Client: The target is a surface-adhesin protein E-like domain-containing protein from Betaproteobacteria.

Target sequence: MALAFCATAASAQWTALGGGNRIYVPYADQATIRGLGANVSMAGLYDFRNGDLTPEGRPFFSTVVLREYDCRGRRVRLLSYIDFSGPMGTGSVVTSVSRAGRWEPIVEGALDEGYWKIACAAQSR

Starting binder sequence: DILYELLRQTKLAFGDAIEKSKGKNTDELFKKIEDYLKVVKSNLKKDFPDASPEQIDEIIDELRKRIKKFAYDILNS

Structure prediction before any mutation:
């Protein structure tokens, strides 16, 4: 039984990256930007318009992700994610995974470029 | 399980780019998606060294199928 509540701080300040698509609206919380050596981390959120299901069939309506951004190298990796039963990170934890992913390049024009620009803005003087 | 996680990450990475490609030529979008899938394949080989090339290809082929369906559903909306 692990209750990882790093994303459950009630004062999260989600800012939409745009109007989203027919499946989800993406958000970032700039107040979560933290230095990790030469890199930065930042929380993002995906708010699913009609929810989604885990492989086991459990419904969830939002996902909070924590990602690490290599600002100089233009790369990103997942650090953790939490699926929530309610929208915008509300409700109960449905899934919680803390497993660092591999580094992936920031694809120009993909949504991760938008997140990278926000996370790395302080380093882009 | 692994397919689910890969599909989730791919949808999240490309959802906005797919939306922004509505009404435009989509060749560059799908080329970028294919380039991304090559990286996913390389990572799968590293993460599952005991998997046969055929097992890895099956995962990538199914991922491609599902992400294309997701993309066309958005592009045609």
């Amino acid at each position: 039984m692990a209750l990882a509540f790093c994303a459950t701080a009630a004062s999260a300040q989600w800012t939409a990256l745009g109007g989203g698509n027919r499946i989800y609206v993406p958000y970032a919380d700039q107040a979560t930007i933290r230095g990790l050596g030469a890199n930065v981390s930042m929380a993002g959120l995906y708010d699913f318009r009609n929810g989604d299901l885990t492989p086991e069939g459990r419904p969830f309506f939002s996902t909070v992700v924590l990602r690490e951004y290599d600002c100089r190298g233009r790369r990103v990796r997942l650090l953790s994610y939490i699926d929530f039963s309610g929208p915008m990170g509300t409700g109960s934890v449905v899934t919680s995974v803390s497993r660092a992913g591999r580094w992936e390049p920031i694809v120009e024009g993909a949504l991760d470029e938008g997140y990278w620009k926000i996370a790395c803005a302080a380093q882009s003087r | 399980d692994i397919l689910y996680e890969l599909l989730r990450q791919t949808k999240l990475a490309f959802g906005d780019a797919i939306e922004k490609s509505k009404g435009k030529n989509t060749d560059e979008l799908f080329k970028k998606i294919e380039d991304y899938l090559k990286v996913v394949k390389s990572n799968l080989k590293k993460d599952f060294p005991d998997a046969s090339p055929e097992q890895i290809d099956e995962i990538i082929d199914e991922l491609r199928k599902r992400i294309k369906k997701f993309a066309y559903d958005i592009l045609n909306s």

Consultant: All the structures and outcomes here are predicted by models, with no experimental test behind them.

Client: In the binder's second helix, N43 rests against the target's R102 and hydrogen bonds to its E104. What does N43H do?

Consultant: The design is inferior to the parent sequence by the score, and no reliable binding pose emerges. A histidine ring may fit this spot less well than a small amide, but without a pose that is only a guess.

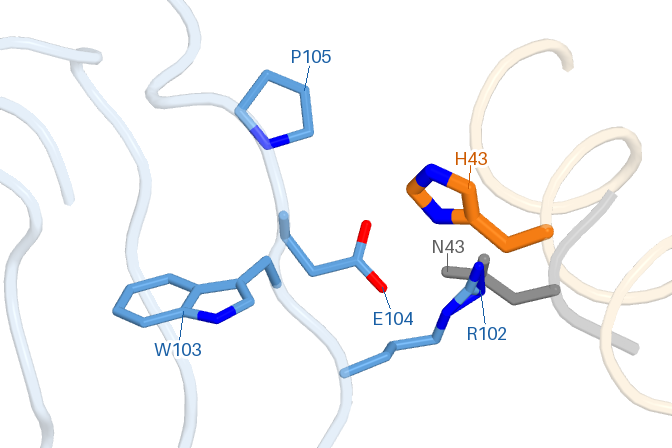
N43H is shown near target residues R102, W103 and E104, with the old side chain gray, the new one orange and the target's residues blue. Here and below, any dashes link polar atoms that lie close in one sampled model; the text goes by what most predictions agree on, which may be fewer bonds.

Client: In the first helix, Y4 lies against the target's P55, while R8 touches its Y81 and forms a salt bridge with its D83. What about Y4H/R8Q?

Consultant: This pair also scores as inferior, with the binder's placement uncertain. Glutamine gives up the charge that pairs with D83, a plausible cost, though the histidine could be responsible too.

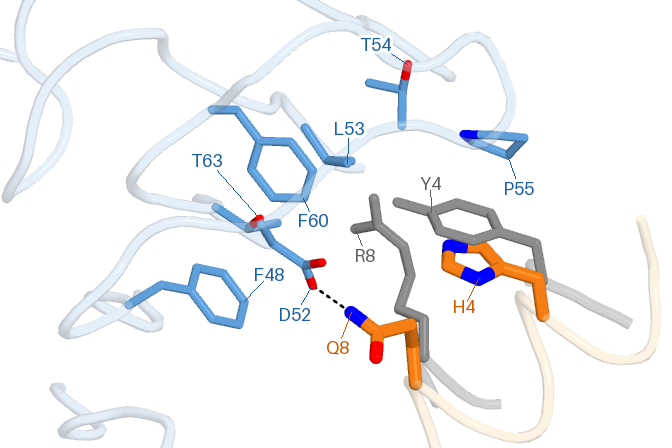
Y4H/R8Q is shown with target residues including F48, P55, F60 and T63.

Client: The binder's L12 nestles against the target's Y24 and Y46, with a backbone hydrogen bond to Y24. How does L12I fare?

Consultant: By the score it is inferior, and the model cannot settle on a complex. Isoleucine is just as hydrophobic but branches next to the backbone, so shape may be the issue.

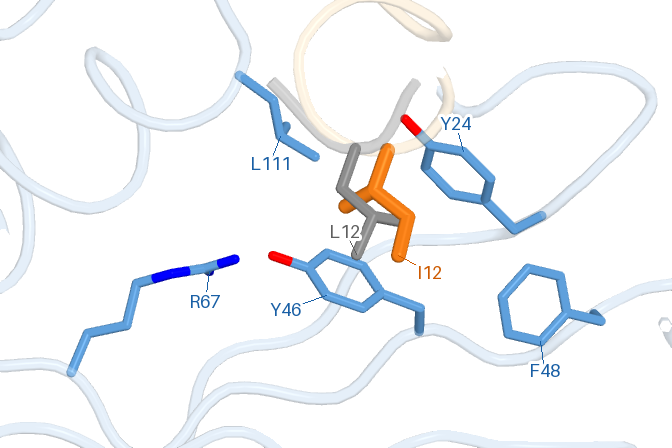
L12I is shown among the target's Y24, Y46, F48, R67 and L111.

Client: And L12V, at that same contact with Y24 and Y46?

Consultant: Valine is likewise inferior to the parent sequence, without a dependable pose. It shares isoleucine's early branch, which tends to suit helices poorly, and it has less reach toward the tyrosines.

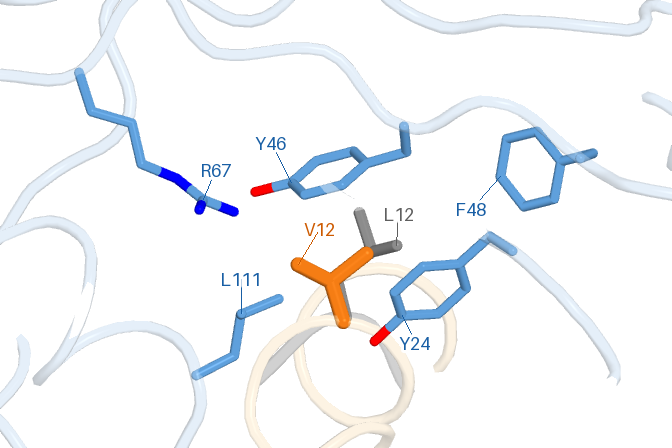
L12V is shown with the target's Y24, Y46, F48, R67 and L111.

Client: D47, in the binder's second helix, lies against the target's R102 and forms a salt bridge with it. What happens with D47G?

Consultant: The score rates it inferior, and the predicted arrangement is unreliable. Glycine removes the acidic partner for R102 and can also loosen a helix, so either effect could contribute.

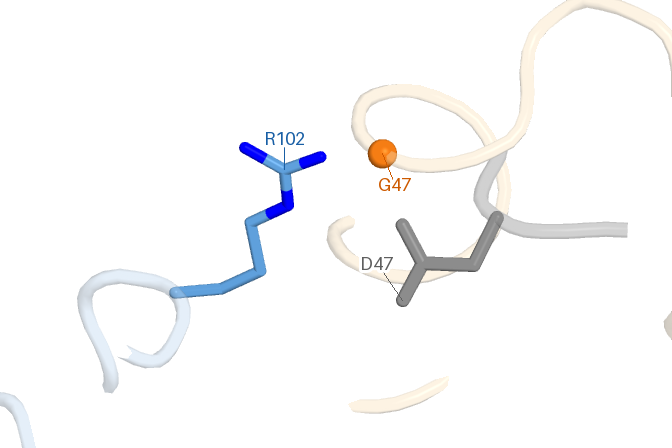
D47G is shown beside the target's R102.

Client: E5V/L12Y changes the binder's E5, which touches and hydrogen bonds to the target's Y81, along with the leucine against Y24 and Y46. How does it compare?

Consultant: It is about level with the parent sequence, which stays in place. V5 has no lasting contact with the target, while Y12 keeps the leucine's contacts and also reaches F48. An aromatic ring appears to fit there, although a gain at one position could mask a loss at the other.

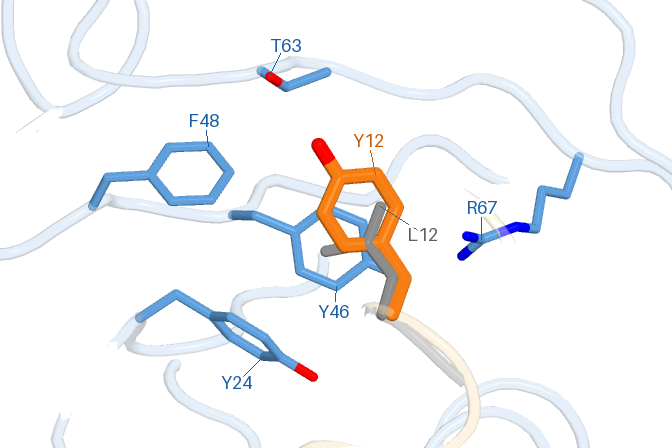
L12Y is shown among the target's Y24, Y46, F48, T63 and R67.

Client: What about R8K/T26V? R8 meets the target's Y81 and D83, and T26 sits in a binder loop with no stable target contact.

Consultant: This design is far superior by the score and becomes the parent sequence. K8 preserves the Y81 contact and the D83 salt bridge, and adds a hydrogen bond to the target's T63. V26 still makes no regular contact, but the binder's Y36 now touches and hydrogen bonds to the target's E104. Lysine may fit this polar site better, or valine may influence how the helices sit; the credit cannot be divided.

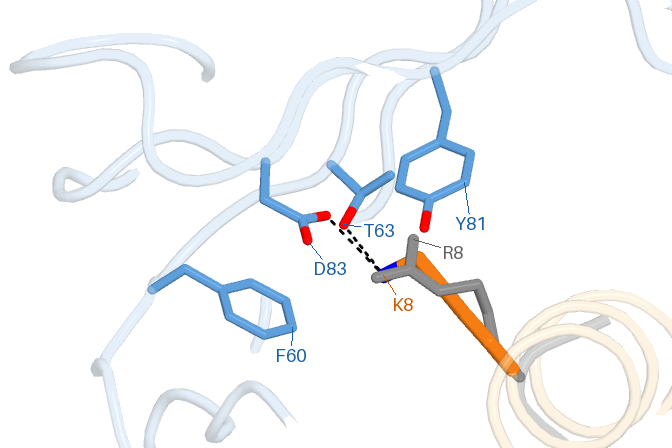
R8K is shown with the target's F60, T63, Y81 and D83.

Client: With K8 now engaging T63, Y81 and D83, what does K8H do?

Consultant: It comes out far inferior. H8 lies against the target's F60, T63 and Y81 and hydrogen bonds to T63 and D83, but the salt bridge is gone. The binder's E5 also leaves Y81 and pairs with the target's R99. I infer that a mostly neutral ring cannot replace a flexible, positive side chain beside D83.

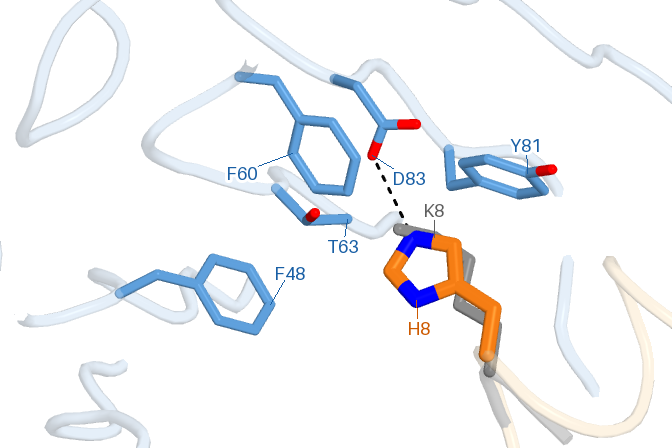
K8H is shown among the target's F48, F60, T63, Y81 and D83.

Client: N43 and D47 both touch the target's R102, with D47 supplying a salt bridge. How does N43K/D47A score?

Consultant: It is far inferior to the parent sequence, and no trustworthy pose is found. Removing an acid and adding a base beside an arginine probably turns attraction into repulsion. That fits the D47G result, though neither mutation is isolated here.

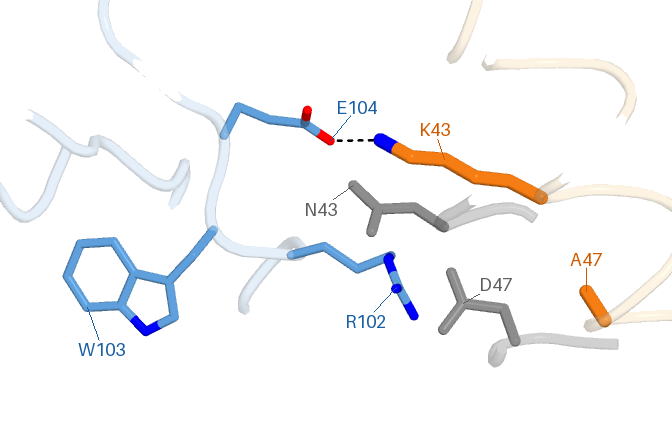
N43K/D47A is shown near the target's R102, W103 and E104.

Client: A17, in the binder's first helix, only grazes the target's G109 and A110. What comes of A17L?

Consultant: The score puts it superior, and the mutation is carried forward. L17 settles against both loop residues, and the binder's D16 gains a hydrogen bond to the backbone of the target's G20. Glycine and alanine leave the loop's surface accessible, so a longer hydrophobic side chain likely fills space that A17 leaves open.

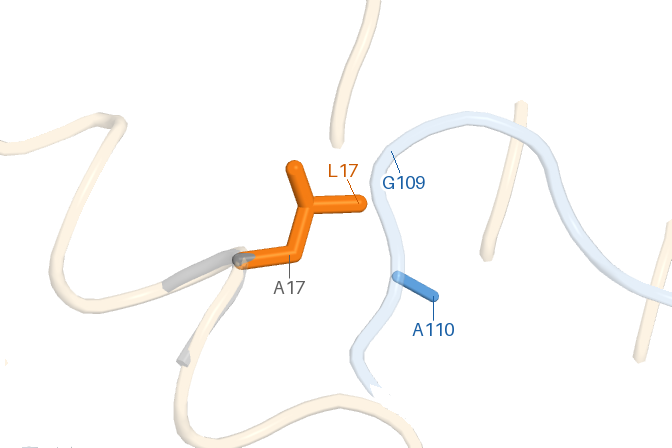
A17L is shown beside the target's G109 and A110.

Client: Y4F/L17M alters the tyrosine against the target's P55 and the new leucine against G109 and A110. What is the result?

Consultant: By the score, the pair is inferior. F4 still meets P55, and M17 still meets G109 and A110, so the contacts do not explain the drop, and I cannot assign it to either mutation.

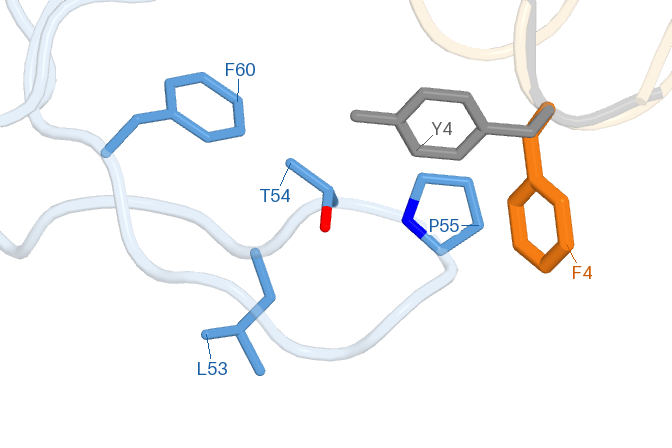
Y4F is shown with the target's L53, T54, P55 and F60.

Client: In the parent sequence, the binder's A13 only brushes the target's Y24, A110, L111 and D112. What about A13K?

Consultant: Lysine is superior by the score and joins the parent sequence. K13 forms salt bridges with the target's E104 and D112, and its backbone hydrogen bonds to that of L111. Elsewhere, the binder's D16 closes against G20, and its V39 against E104. The likely advantage is a positive charge long enough to reach an acidic patch that alanine leaves unused.

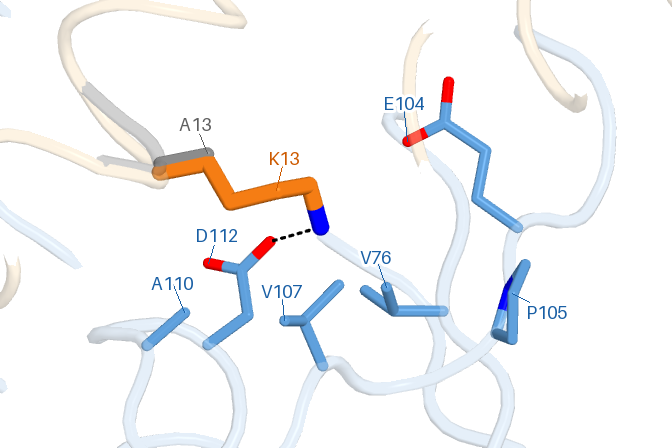
A13K is shown with target residues including E104, A110 and D112.

Client: L12 now touches the target's Y24, Y46 and F48, and I74, in the binder's third helix, touches R22 and I23. How does L12Q/I74V do?

Consultant: That combination is inferior to the parent sequence. Q12 keeps the backbone bond to Y24 and the Y46 contact, and hydrogen bonds to the target's R67, but no longer fits closely against Y24 or F48. V74 hardly reaches R22 and I23. The binder's Q9, D16 and V39 also lose contact with L78, G20 and E104, respectively. Looser packing at either mutated site could account for the result.

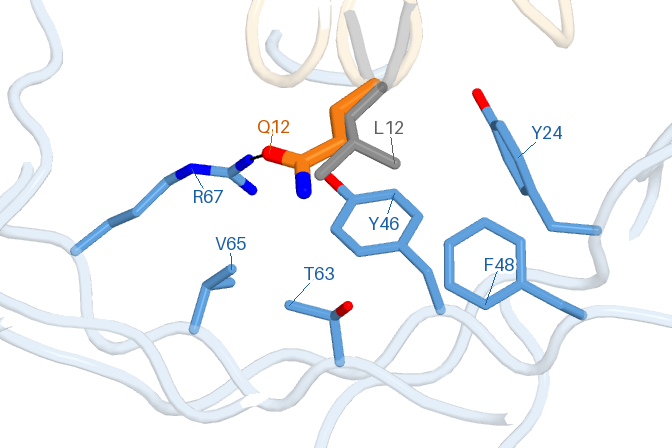
L12Q is shown with target residues including Y24, Y46, F48 and R67.

Client: Take E5L/K32T. E5 touches and hydrogen bonds to the target's Y81, while K32, in the second helix, lies along V107 and hydrogen bonds to the backbone of E108.

Consultant: The score is essentially unchanged, so neither mutation is kept. L5 still touches Y81, T32 only skims V107, and both hydrogen bonds disappear. The binder's K8 gains packing against T63 and its F14 against A110, while L17 loses A110. Those hydrogen bonds may be dispensable, or the shifts may compensate for them.

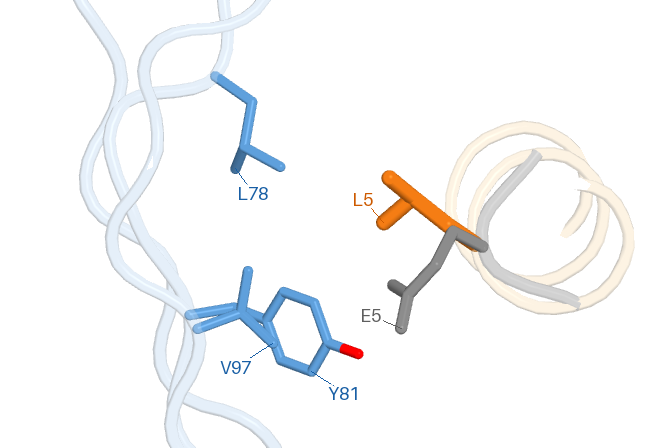
E5L is shown with the target's L78, Y81 and V97.

Client: The binder's K11 hydrogen bonds through its backbone to the target's Y24. What does reversing its charge with K11E do?

Consultant: It scores about the same, and the parent sequence stands. E11 retains the backbone bond but comes near the target's similarly charged D52, while the binder's I74 picks up a contact with N21. A bond made by the backbone plausibly depends little on the side chain.

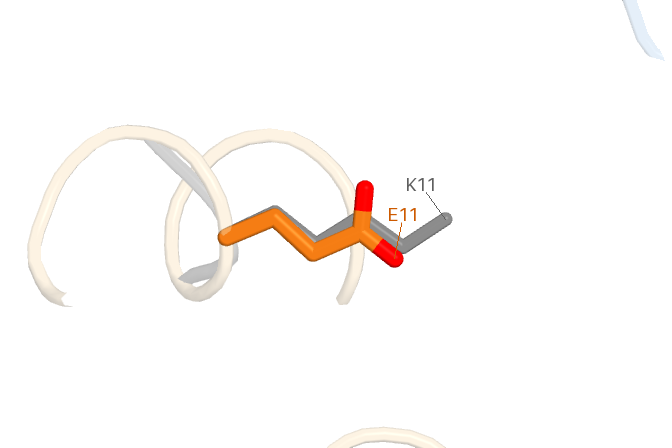
K11E is shown with no target residue close enough to be drawn.

Client: What about L12F, replacing the leucine against the target's Y24, Y46 and F48?

Consultant: The two are comparable by the score, and leucine stays. F12 keeps those contacts and the backbone bond, and extends to T63. As L12Y suggests, this site seems to have room for a ring without rewarding the extra bulk.

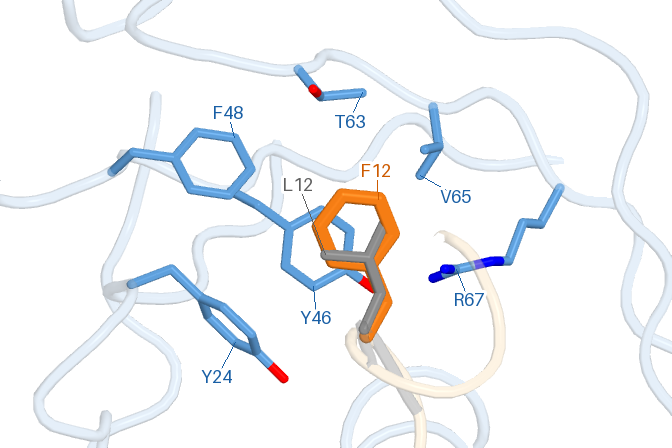
L12F is shown with target residues including Y24, Y46, F48 and T63.

Client: K13 forms salt bridges with the target's E104 and D112 and a backbone bond with L111. How does K13Y compare?

Consultant: Tyrosine is inferior by the score. It keeps the L111 bond, hydrogen bonds to E104 and leans against D112, but the salt bridges vanish, as does the binder's D16 packing against G20. Since lysine outdoes both alanine and tyrosine, charge probably matters more than size here.

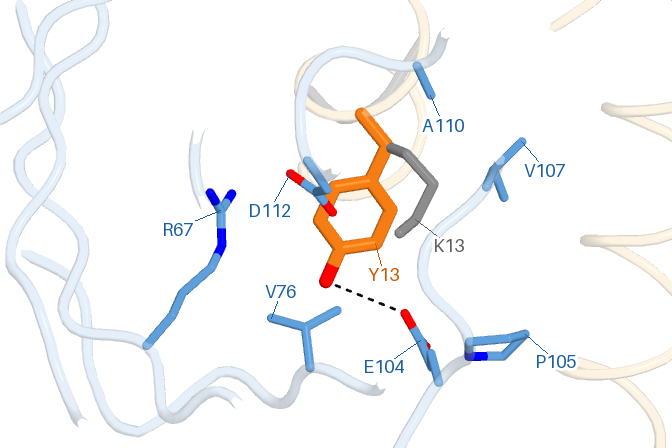
K13Y is shown with target residues including R67, E104 and D112.

Client: Which design is best overall?

Consultant: The one carrying R8K/A13K/A17L/T26V, which is far superior to the start by the score and has a confidently predicted interface.

Its sequence is: DILYELLKQTKLKFGDLIEKSKGKNVDELFKKIEDYLKVVKSNLKKDFPDASPEQIDEIIDELRKRIKKFAYDILNS

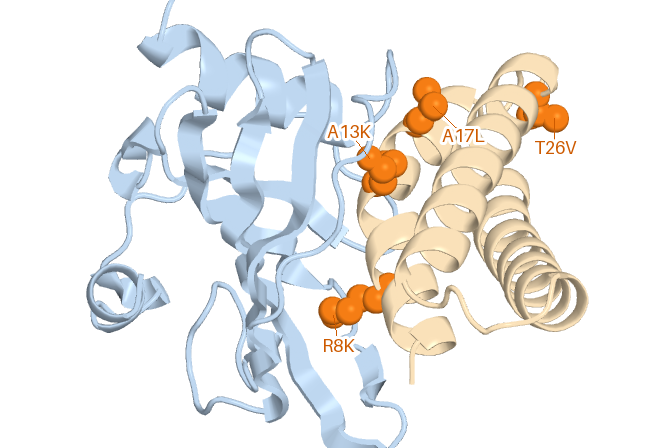
The final complex is shown with the target pale blue, the binder pale orange and the side chains that differ from the start as orange spheres.

Client: What does this target want from a binder?

Consultant: The predictions favor a first helix with lysine at 8, facing the target's T63, Y81 and D83, and lysine at 13, facing E104 and D112. They favor leucine at 17 against G109 and A110, and leucine at 12 against Y24, Y46 and F48, where phenylalanine does about as well. In the second helix, they favor keeping N43 and the acidic D47 beside R102. Y4, V26 and I74 are worth retaining, though their separate effects are unresolved, while positions 5, 11 and 32 appear more tolerant.

The predictions argue against branching next to the backbone at 12, histidine at 8 or 43, and giving up the charges at 8, 13 or 47 that complement the target's own.